# Editing a minibinder against the GTP-binding protein Era

The starting design is an 87-residue helical minibinder that rests mainly its first and fourth helices against its target, the GTP-binding protein Era from Alphaproteobacteria. All structures and binding effects described here are computed, not measured.

Target sequence, possibly a single domain of Era: MDRDVRLRTRIRVQALLRQCQSRGVFAAVVVSGDPDAGAVLVKVNTLGNGCWVLSQIRLPDGRPAWMRGTGEQAVTEQEADAYIARQRGYDDDLWVVEVEDRKGWHPLIDEVLL

Starting design: GFSPEEREEIKRFLKDLKRIVKDVSKIIAREKGKKPEEFTLEDMAEALEEYAAKKPFAREYAEKYGGDRRFARQLLSNKDVLLRLLQ

The predicted pose of the binder on its target:
């Protein structure tokens, strides 16, 4: 995992799934994107208390910075899905991963900046 | 994660991107009459090219991302988050 910035997207997504699995947290790839260079959205679903969608922006040095694309407050699942559909309209190489956890845990919790 | 120094550099970077998104959005609204939710990647890329021709800092970012279209995709995908910064 120490070479995350140079890994192909498919491998980075597999790593996210393994992190969830190791914690007993359900995760799935909802949409597969470009396996080499696709960007990734992560839908965090609290199963009744709302959702966030995490988006990434690439820093000038190539590292991803993660942001709450839907904002600081949880949104409805319908709102999260609408955001995802809009993002997929801009970028057809996009991956979508869903993480389900009642307390809102996800593998990027220490990586999200905003 | 990021060190405190890296976090400050990232904040300046995000502020620069907010400025670019704000100014490019005004160009699109003026020239195309579109609302932000109607912007396309082509709209963003065209306006970014015009903007970067006059703003060297924006040209430098576009080059680091591999050109105007790739940078425009970053801006379009993140415009809502960027515009929310420092509200």
């Amino acid at each position: 995992m120490d070479r995350d910035v140079r890994l192909r997207t498919r491998i980075r997504v597999q790593a996210l799934l393994r992190q969830c699995q190791s914690r007993g947290v359900f995760a799935a790839v909802v949409v597969s994107g470009d396996p080499d260079a696709g960007a990734v959205l992560v839908k965090v679903n609290t199963l009744g208390n709302g959702c966030w969608v995490l988006s990434q922006i690439r820093l000038p040095d190539g590292r991803p910075a993660w942001m709450r694309g839907t904002g600081e407050q949880a949104v409805t699942e319908q709102e999260a899905d609408a955001y995802i559909a809009r993002q997929r309209g801009y970028d057809d190489d996009l991956w979508v991963v869903e993480v389900e956890d009642r307390k809102g845990w996800h593998p990027l919790i220490d990586e999200v900046l905003l | 994660g990021f060190s405190p120094e890296e976090r400050e550099e990232i904040k300046r970077f995000l502020k620069d991107l907010k400025r670019i998104v704000k100014d490019v959005s005004k160009i699109i609204a003026r020239e195309k009459g579109k609302k932000p939710e109607e912007f396309t990647l082509e709209d963003m890329a065209e306006a970014l090219e015009e903007y970067a021709a006059k703003k060297p800092f924006a040209r430098e970012y576009a080059e680091k991302y591999g050109g105007d279209r790739r940078f425009a995709r970053q801006l379009l995908s993140n415009k809502d988050v960027l515009l929310r910064l420092l509200q």

The binder's Phe2, Ile10, Phe13, Leu14 and Leu17 cover a nonpolar patch made of target Ile57, Leu59, Pro60, Leu113 and Leu114, while binder Glu6 pairs with target Arg63. Binder Tyr65 and Gln74 hydrogen-bond to the backbone of target Arg58. Along helix 4, binder Arg73, Leu76, Asn78 and Val81 meet target Asp91, Tyr90, Ile57 and Met67, respectively. Each round edits the current lead, the best design so far.

1. Lys64 to Gln, Leu76 to Tyr and Val81 to Pro: keep or toss, binding-wise? Either; predicted binding is about the same, and the starting design stays. Gln64 rests on target Pro60, which the lysine only grazes, and Tyr76 keeps the contact with target Tyr90. Pro81 holds target Met67 but trades Gly69 for Tyr83. Helix 1 gains contacts around target Leu113, while binder Leu17 and Gln74 stop packing against target Ile57, so gains and losses may cancel.

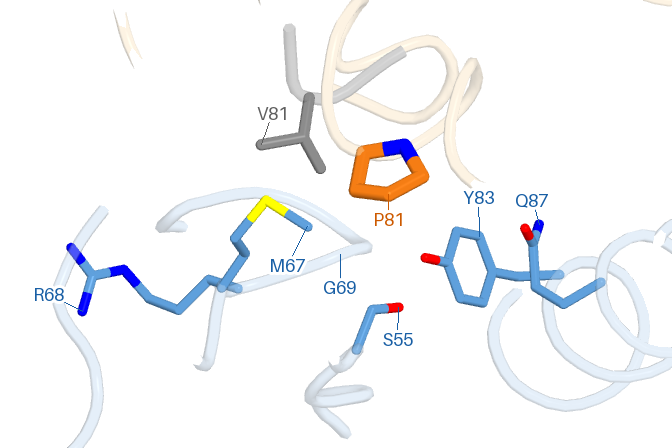
Val81 to Pro, with the old side chain gray, the new one orange, and target residues including Met67, Gly69 and Tyr83 blue. Throughout, dashed lines are the polar contacts of just the one model drawn; the description keeps to bonds found in a majority of the models.

2. Is the variant with Leu17 to Asp, Phe39 to Ser and Leu85 to Lys a gain or a loss for binding? Seemingly a large loss, as modelled. Positions 17 and 85 all but lose their hold on target Ile57 and Leu114, while loop position 39 remains marginal to target Tyr90. Placing charges against nonpolar side chains is the likely cost, though this round cannot separate the edits.

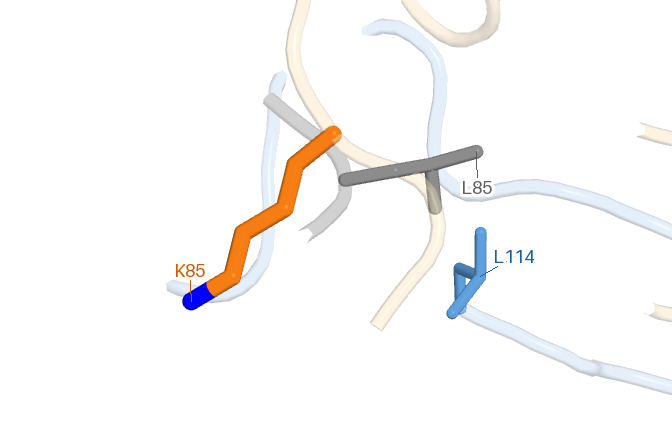
Leu85 to Lys beside target Leu114.

3. Is there any binding benefit from Val81 to Pro alone? Yes, a predicted benefit, and this variant becomes the current lead. Like valine, proline sits against target Met67 and Gly69. Elsewhere, binder Phe13 replaces Leu17 on target Ile57, and binder Phe2 and Leu14 pick up target Glu111 and Leu113. The rigid ring may settle helix 4 favorably, an advantage that the companion edits in round 1 perhaps mask.

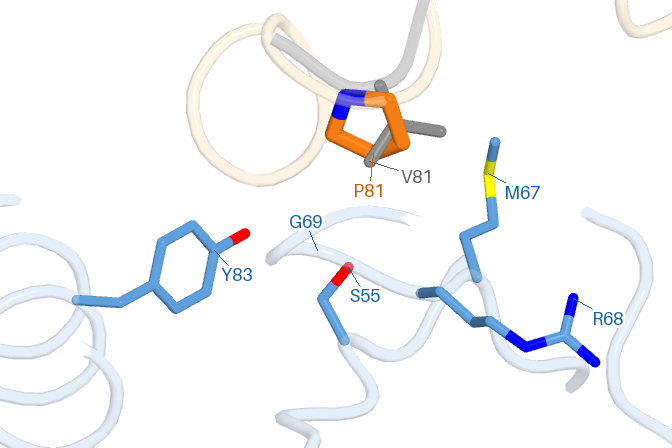
Val81 to Pro near target Met67, Arg68 and Gly69.

4. Should I expect Gln74 to Tyr to leave binding intact, or change it? Expect a change, much for the worse. Tyrosine preserves this helix 4 position's contact with target Ile57 and its hydrogen bond to the Arg58 backbone, but no longer packs against that arginine. The three contacts gained in round 3 also disappear. The bulky ring probably shifts how the binder sits on the target strand.

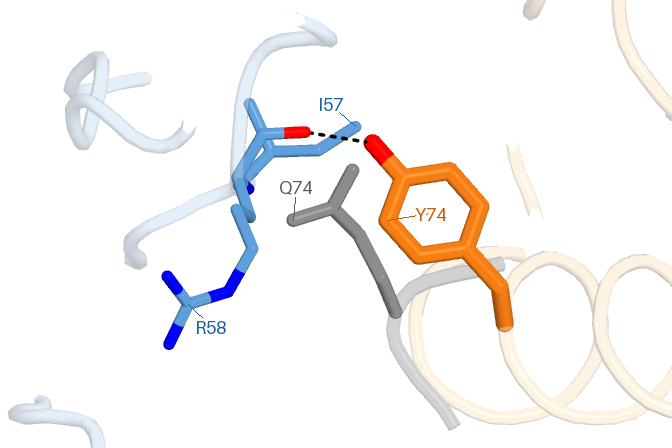
Gln74 to Tyr beside target Ile57 and Arg58.

5. I need a binder at least as good as the current lead. Do Leu14 to Val, Arg73 to Val and Leu82 to Ile together clear that bar? No, the prediction falls short. Position 14 lets go of target Met67, Leu113 and Leu114. Val73 still touches target Asp91 but cannot form arginine's salt bridge, and Ile82 only brushes target Met67, where leucine packs. Any of these losses could contribute.

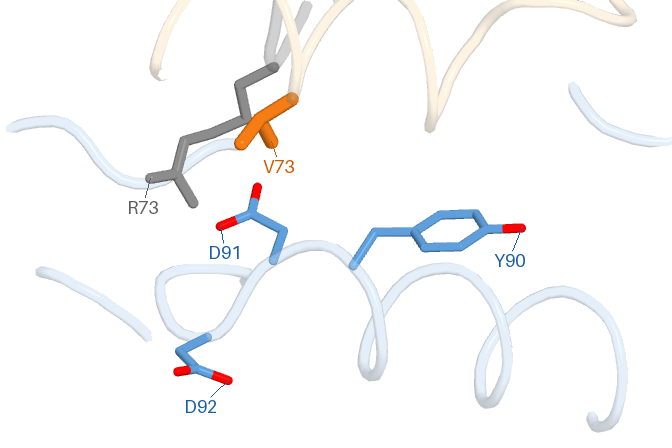
Arg73 to Val near target Tyr90, Asp91 and Asp92.

6. Does Leu76 to Lys represent an improvement in binding? No, a large predicted regression. Lysine still lies against target Tyr90 and even adds a hydrogen bond to its backbone, while contacts around helix 1 rearrange. Partly burying a charge beside the aromatic ring may cost more than the new bond repays.

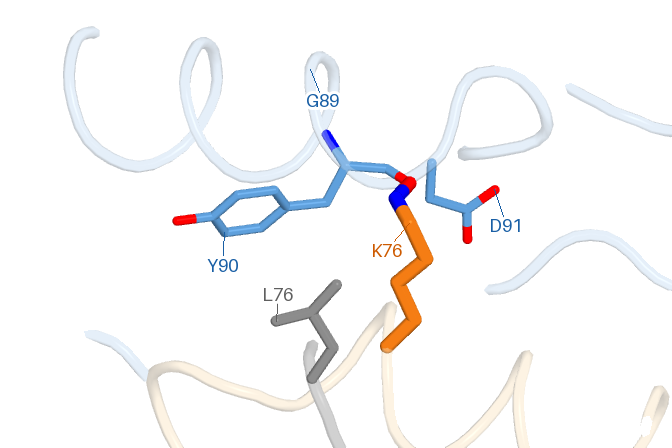
Leu76 to Lys near target Gly89, Tyr90 and Asp91.

7. Asn78 to Leu: keep or toss? Toss; computed binding worsens sharply. Asparagine hydrogen-bonds to target Ser55 and the Gln56 backbone while touching Ile57. Leucine gives up both bonds and lies against target Ile57 and Met67, and binder Lys79 ends up near the like charge of target Arg86. Leucine's shape may fit too poorly here to make up for the lost bonds.

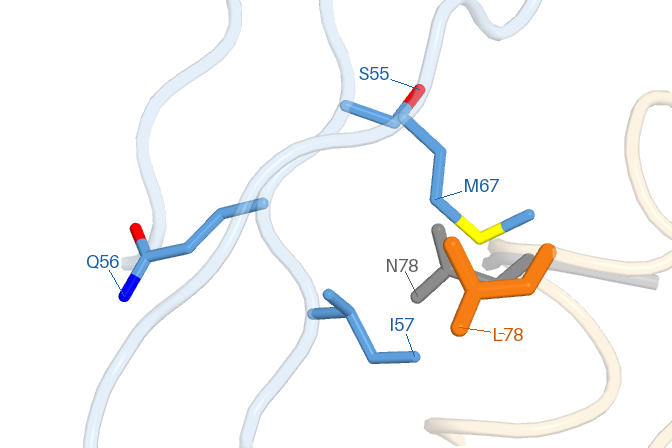
Asn78 to Leu among target Ser55, Gln56, Ile57 and Met67.

8. Would you call Arg84 to Ala a gain or a loss for binding? A heavy loss, by prediction. From near the end of helix 4, arginine hydrogen-bonds to the backbone of target Arg68 and Gly69. Alanine makes no lasting contact, and binder Ser77 also loses its backbone bond to target Gln87. The arginine appears to tether the helix to this target loop.

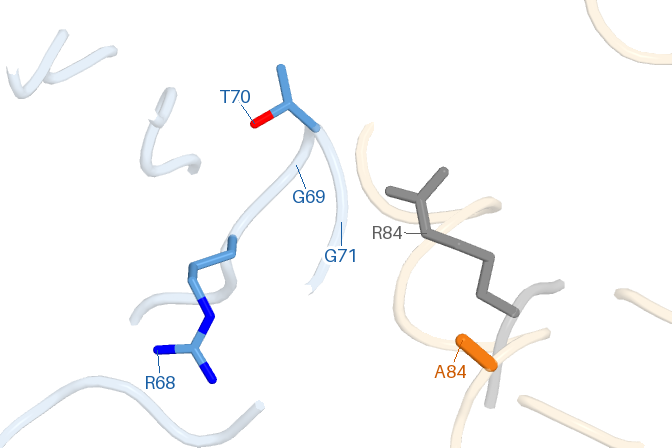
Arg84 to Ala beside target Arg68 through Gly71.

9. Any binding benefit from Arg84 to Thr? None; it is a serious predicted liability. The same bonds to target Arg68, Gly69 and Gln87 vanish. Threonine can donate a hydrogen bond but is much shorter than arginine, which suggests that polarity without reach is not enough.

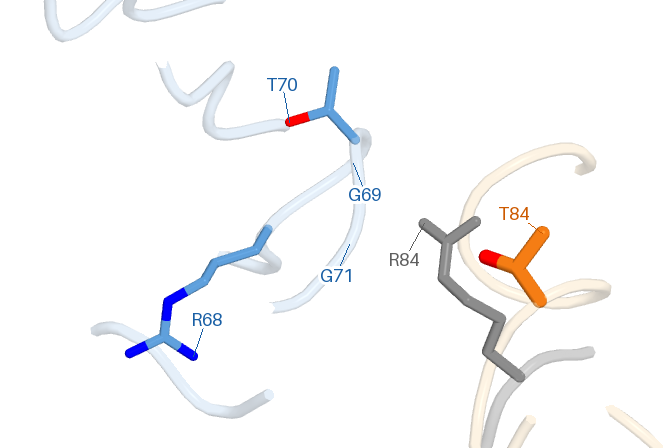
Arg84 to Thr beside target Arg68 through Gly71.

10. Should I expect Leu14 to Phe to preserve binding, or change it? Change it, for the worse in the model. This helix 1 leucine touches target Met67, Leu113 and Leu114; phenylalanine keeps only the last and adds Ile57. Binder Leu82 also comes off target Met67. Although still nonpolar, the larger ring seems to disturb the packing around it.

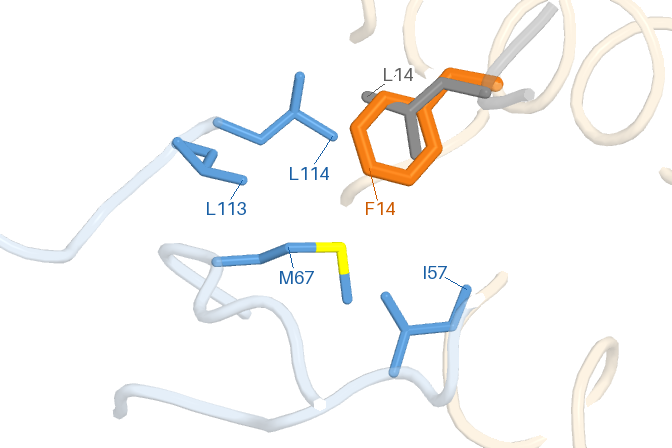
Leu14 to Phe among target Ile57, Met67, Leu113 and Leu114.

11. I need to equal or beat the current lead. Does Arg73 to Lys clear that bar? Yes, it roughly matches it in predicted binding, though the edit is not carried forward. Lysine retains both the packing and the salt bridge with target Asp91, suggesting that either long, positive side chain serves beside this acidic loop.

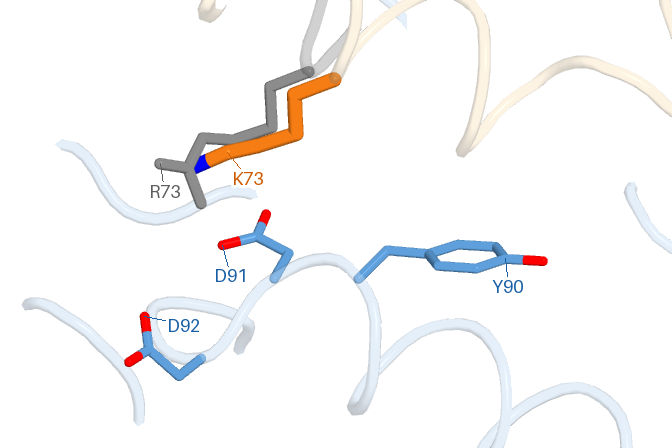
Arg73 to Lys near target Tyr90, Asp91 and Asp92.

12. Do Phe39 to Tyr, Tyr65 to Arg and Leu76 to Phe together improve binding? No, they give a computed regression. On helix 3, Arg65 bonds to the backbone of target Arg58 and Leu59 but lacks tyrosine's packing against Arg58. Position 39 loses its faint touch on target Tyr90; Phe76 stays against that ring, but binder Lys79 no longer hydrogen-bonds to it. Setting one arginine beside another may hurt, although no edit is isolated.

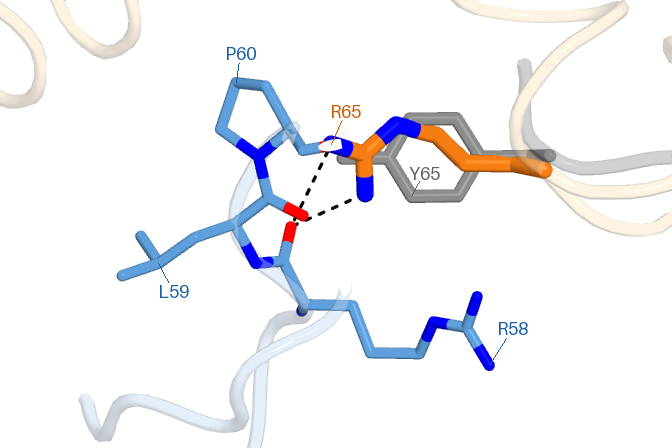
Tyr65 to Arg beside target Arg58, Leu59 and Pro60.

13. Leu14 to Val on its own: keep or toss? Toss; predicted binding is far worse. Valine reaches target Leu114 but misses Met67 and Leu113. Together with round 10, this suggests that the site is sized for leucine. The contacts do not explain why the same edit costs less in company in round 5.

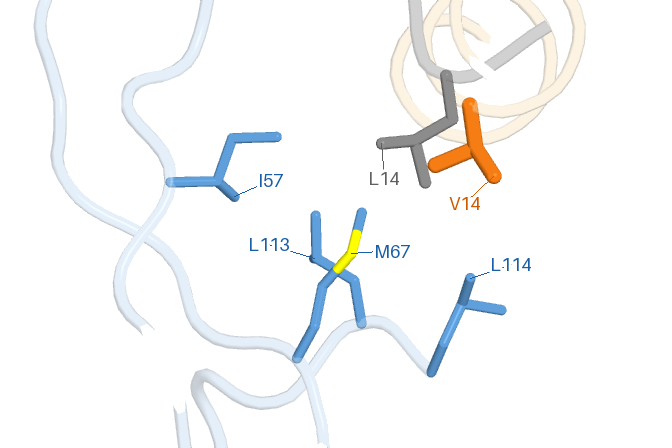
Leu14 to Val among target Ile57, Met67, Leu113 and Leu114.

14. In your view, is Leu76 to Val a gain or a loss for binding? Seemingly a gain, as computed, and it joins Pro81 in the current lead. Valine rests against target Tyr90 as leucine does, and the only new contact is distant, a backbone hydrogen bond from binder Gly1 to target Glu111. A compact nonpolar group may suit the ring better, but the local contacts do not show why.

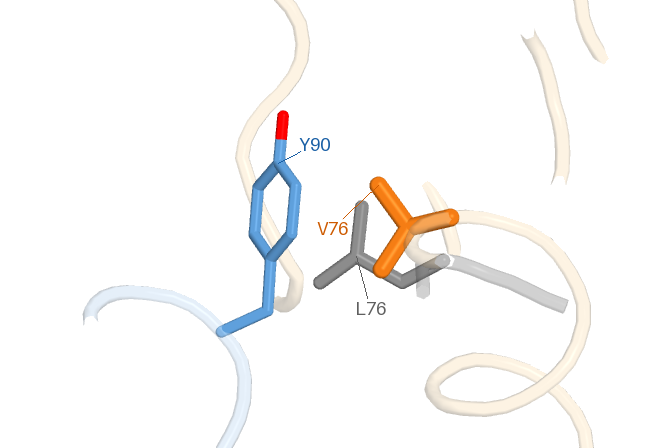
Leu76 to Val beside target Tyr90.

15. Does any binding benefit come from Gly1 to Ser? None; it is a modelled liability. The binder's first residue loses its backbone bond to target Glu111, and binder Phe13 and Leu14 slip off target Ile57 and Leu113, respectively. Glycine's flexibility may be what lets the chain end turn toward the target.

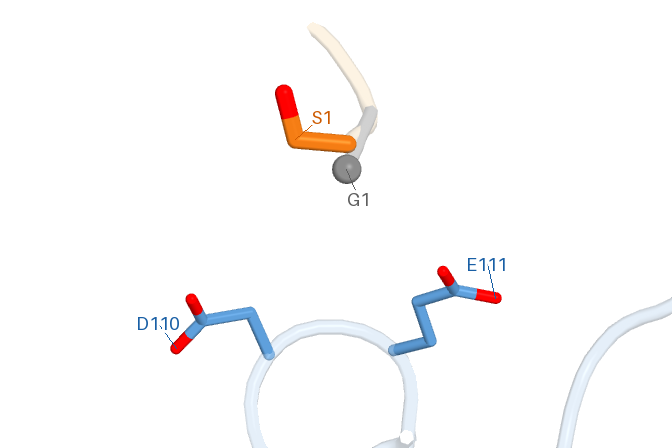
Gly1 to Ser near target Asp110 and Glu111.

16. Should I expect Lys64 to Met, Gln74 to Glu and Asn78 to Val to leave binding intact, or change it? Expect a change for the better; all three enter the current lead. Glu74 keeps the bond to the target Arg58 backbone, adds a salt bridge to its side chain, and packs against it and Ile57. Val78 gives up asparagine's hydrogen bonds but nestles against target Ser55, Ile57 and Met67, perhaps fitting where the longer leucine does not. Position 64 still only skims target Pro60. Binder Arg73 gains salt bridges to target Asp91 and Asp93, and binder Leu17 returns to target Ile57. Charge pairing plausibly helps, but the credit belongs to the set.

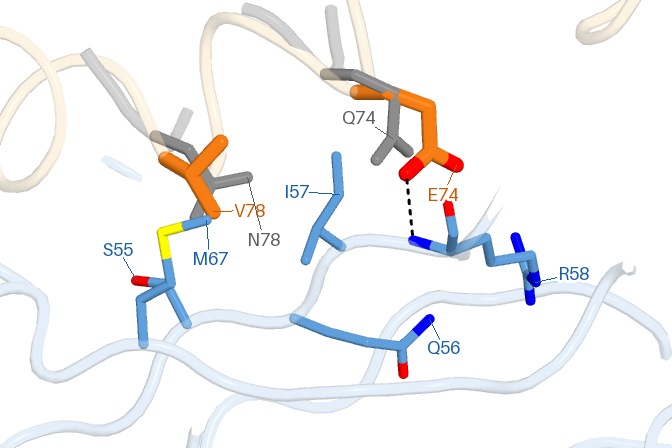
Asn78 to Val and Gln74 to Glu near target Ser55, Ile57, Arg58 and Met67.

17. I want nothing weaker than the current lead. Does Pro81 to Gly meet that standard? No, it is predicted to fall far short. Glycine makes a backbone-to-backbone hydrogen bond with target Gly69 but forfeits proline's packing against target Met67, Arg68 and Gly69. Losing the ring probably removes both contact surface and stiffness.

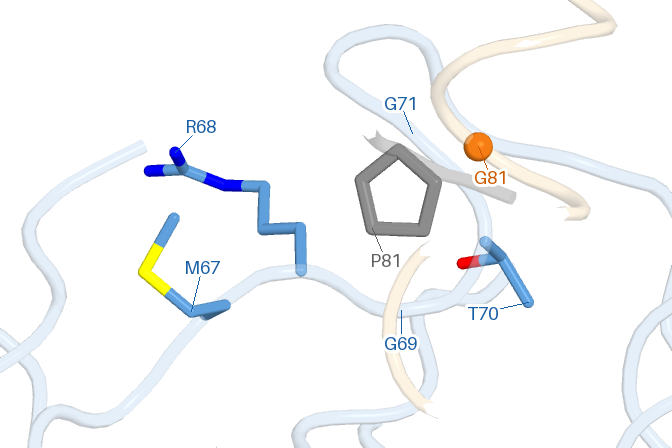
Pro81 to Gly beside target Met67 through Gly71.

18. Is Leu17 to Arg an improvement in binding? No, a steep regression in the prediction. This helix 1 leucine leans on target Ile57, whereas arginine finds no stable partner, and backbone bonds from binder Gly1 and Ser77 to the target are lost. As with aspartate in round 2, a charge seems ill suited to this nonpolar spot.

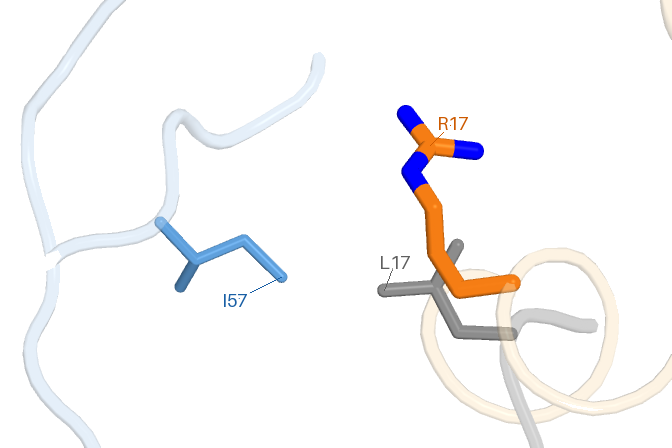
Leu17 to Arg beside target Ile57.

The best design overall comes from round 16 and carries Lys64 to Met, Gln74 to Glu, Leu76 to Val, Asn78 to Val and Val81 to Pro. It is predicted to bind far better than the starting design, with a confidently modelled interface.

Final design: GFSPEEREEIKRFLKDLKRIVKDVSKIIAREKGKKPEEFTLEDMAEALEEYAAKKPFAREYAEMYGGDRRFARELVSVKDPLLRLLQ

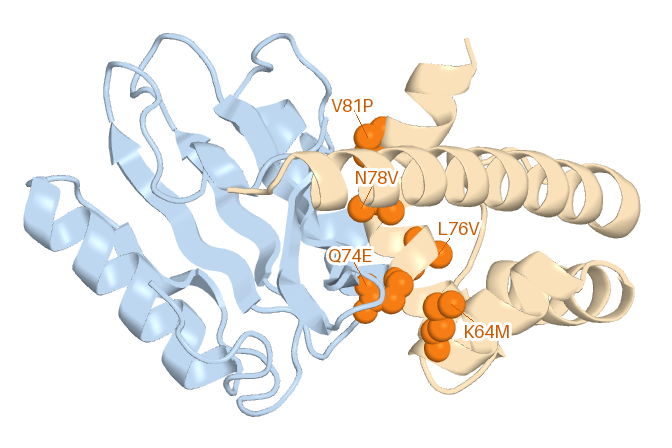
The final complex, with the target pale blue, the binder pale orange, and side chains that differ from the start as orange spheres.

Against this target, the predictions favor nonpolar cover for its Ile57, Leu59, Leu113 and Leu114, supplied by binder Phe2, Ile10, Phe13, Leu14, Leu17 and Leu85, with glycine starting the chain. On helix 4 they favor compact side chains: valine at 76 against target Tyr90 and proline at 81 against target Met67, each helpful alone, and valine at 78, supported only in combination.

The favored polar contacts are binder Arg84 reaching the target backbone at Gly69, arginine or lysine at 73 facing target Asp91, and binder Tyr65 and Glu74 holding target Arg58, though neither of that last pair is tested alone. The predictions argue against charges at binder positions 17 and 76, and possibly 85; against tyrosine at 74 or leucine at 78; against shrinking or enlarging Leu14; and against trimming Pro81 or Arg84. An added hydrogen bond does not by itself make up for a side chain that fits poorly.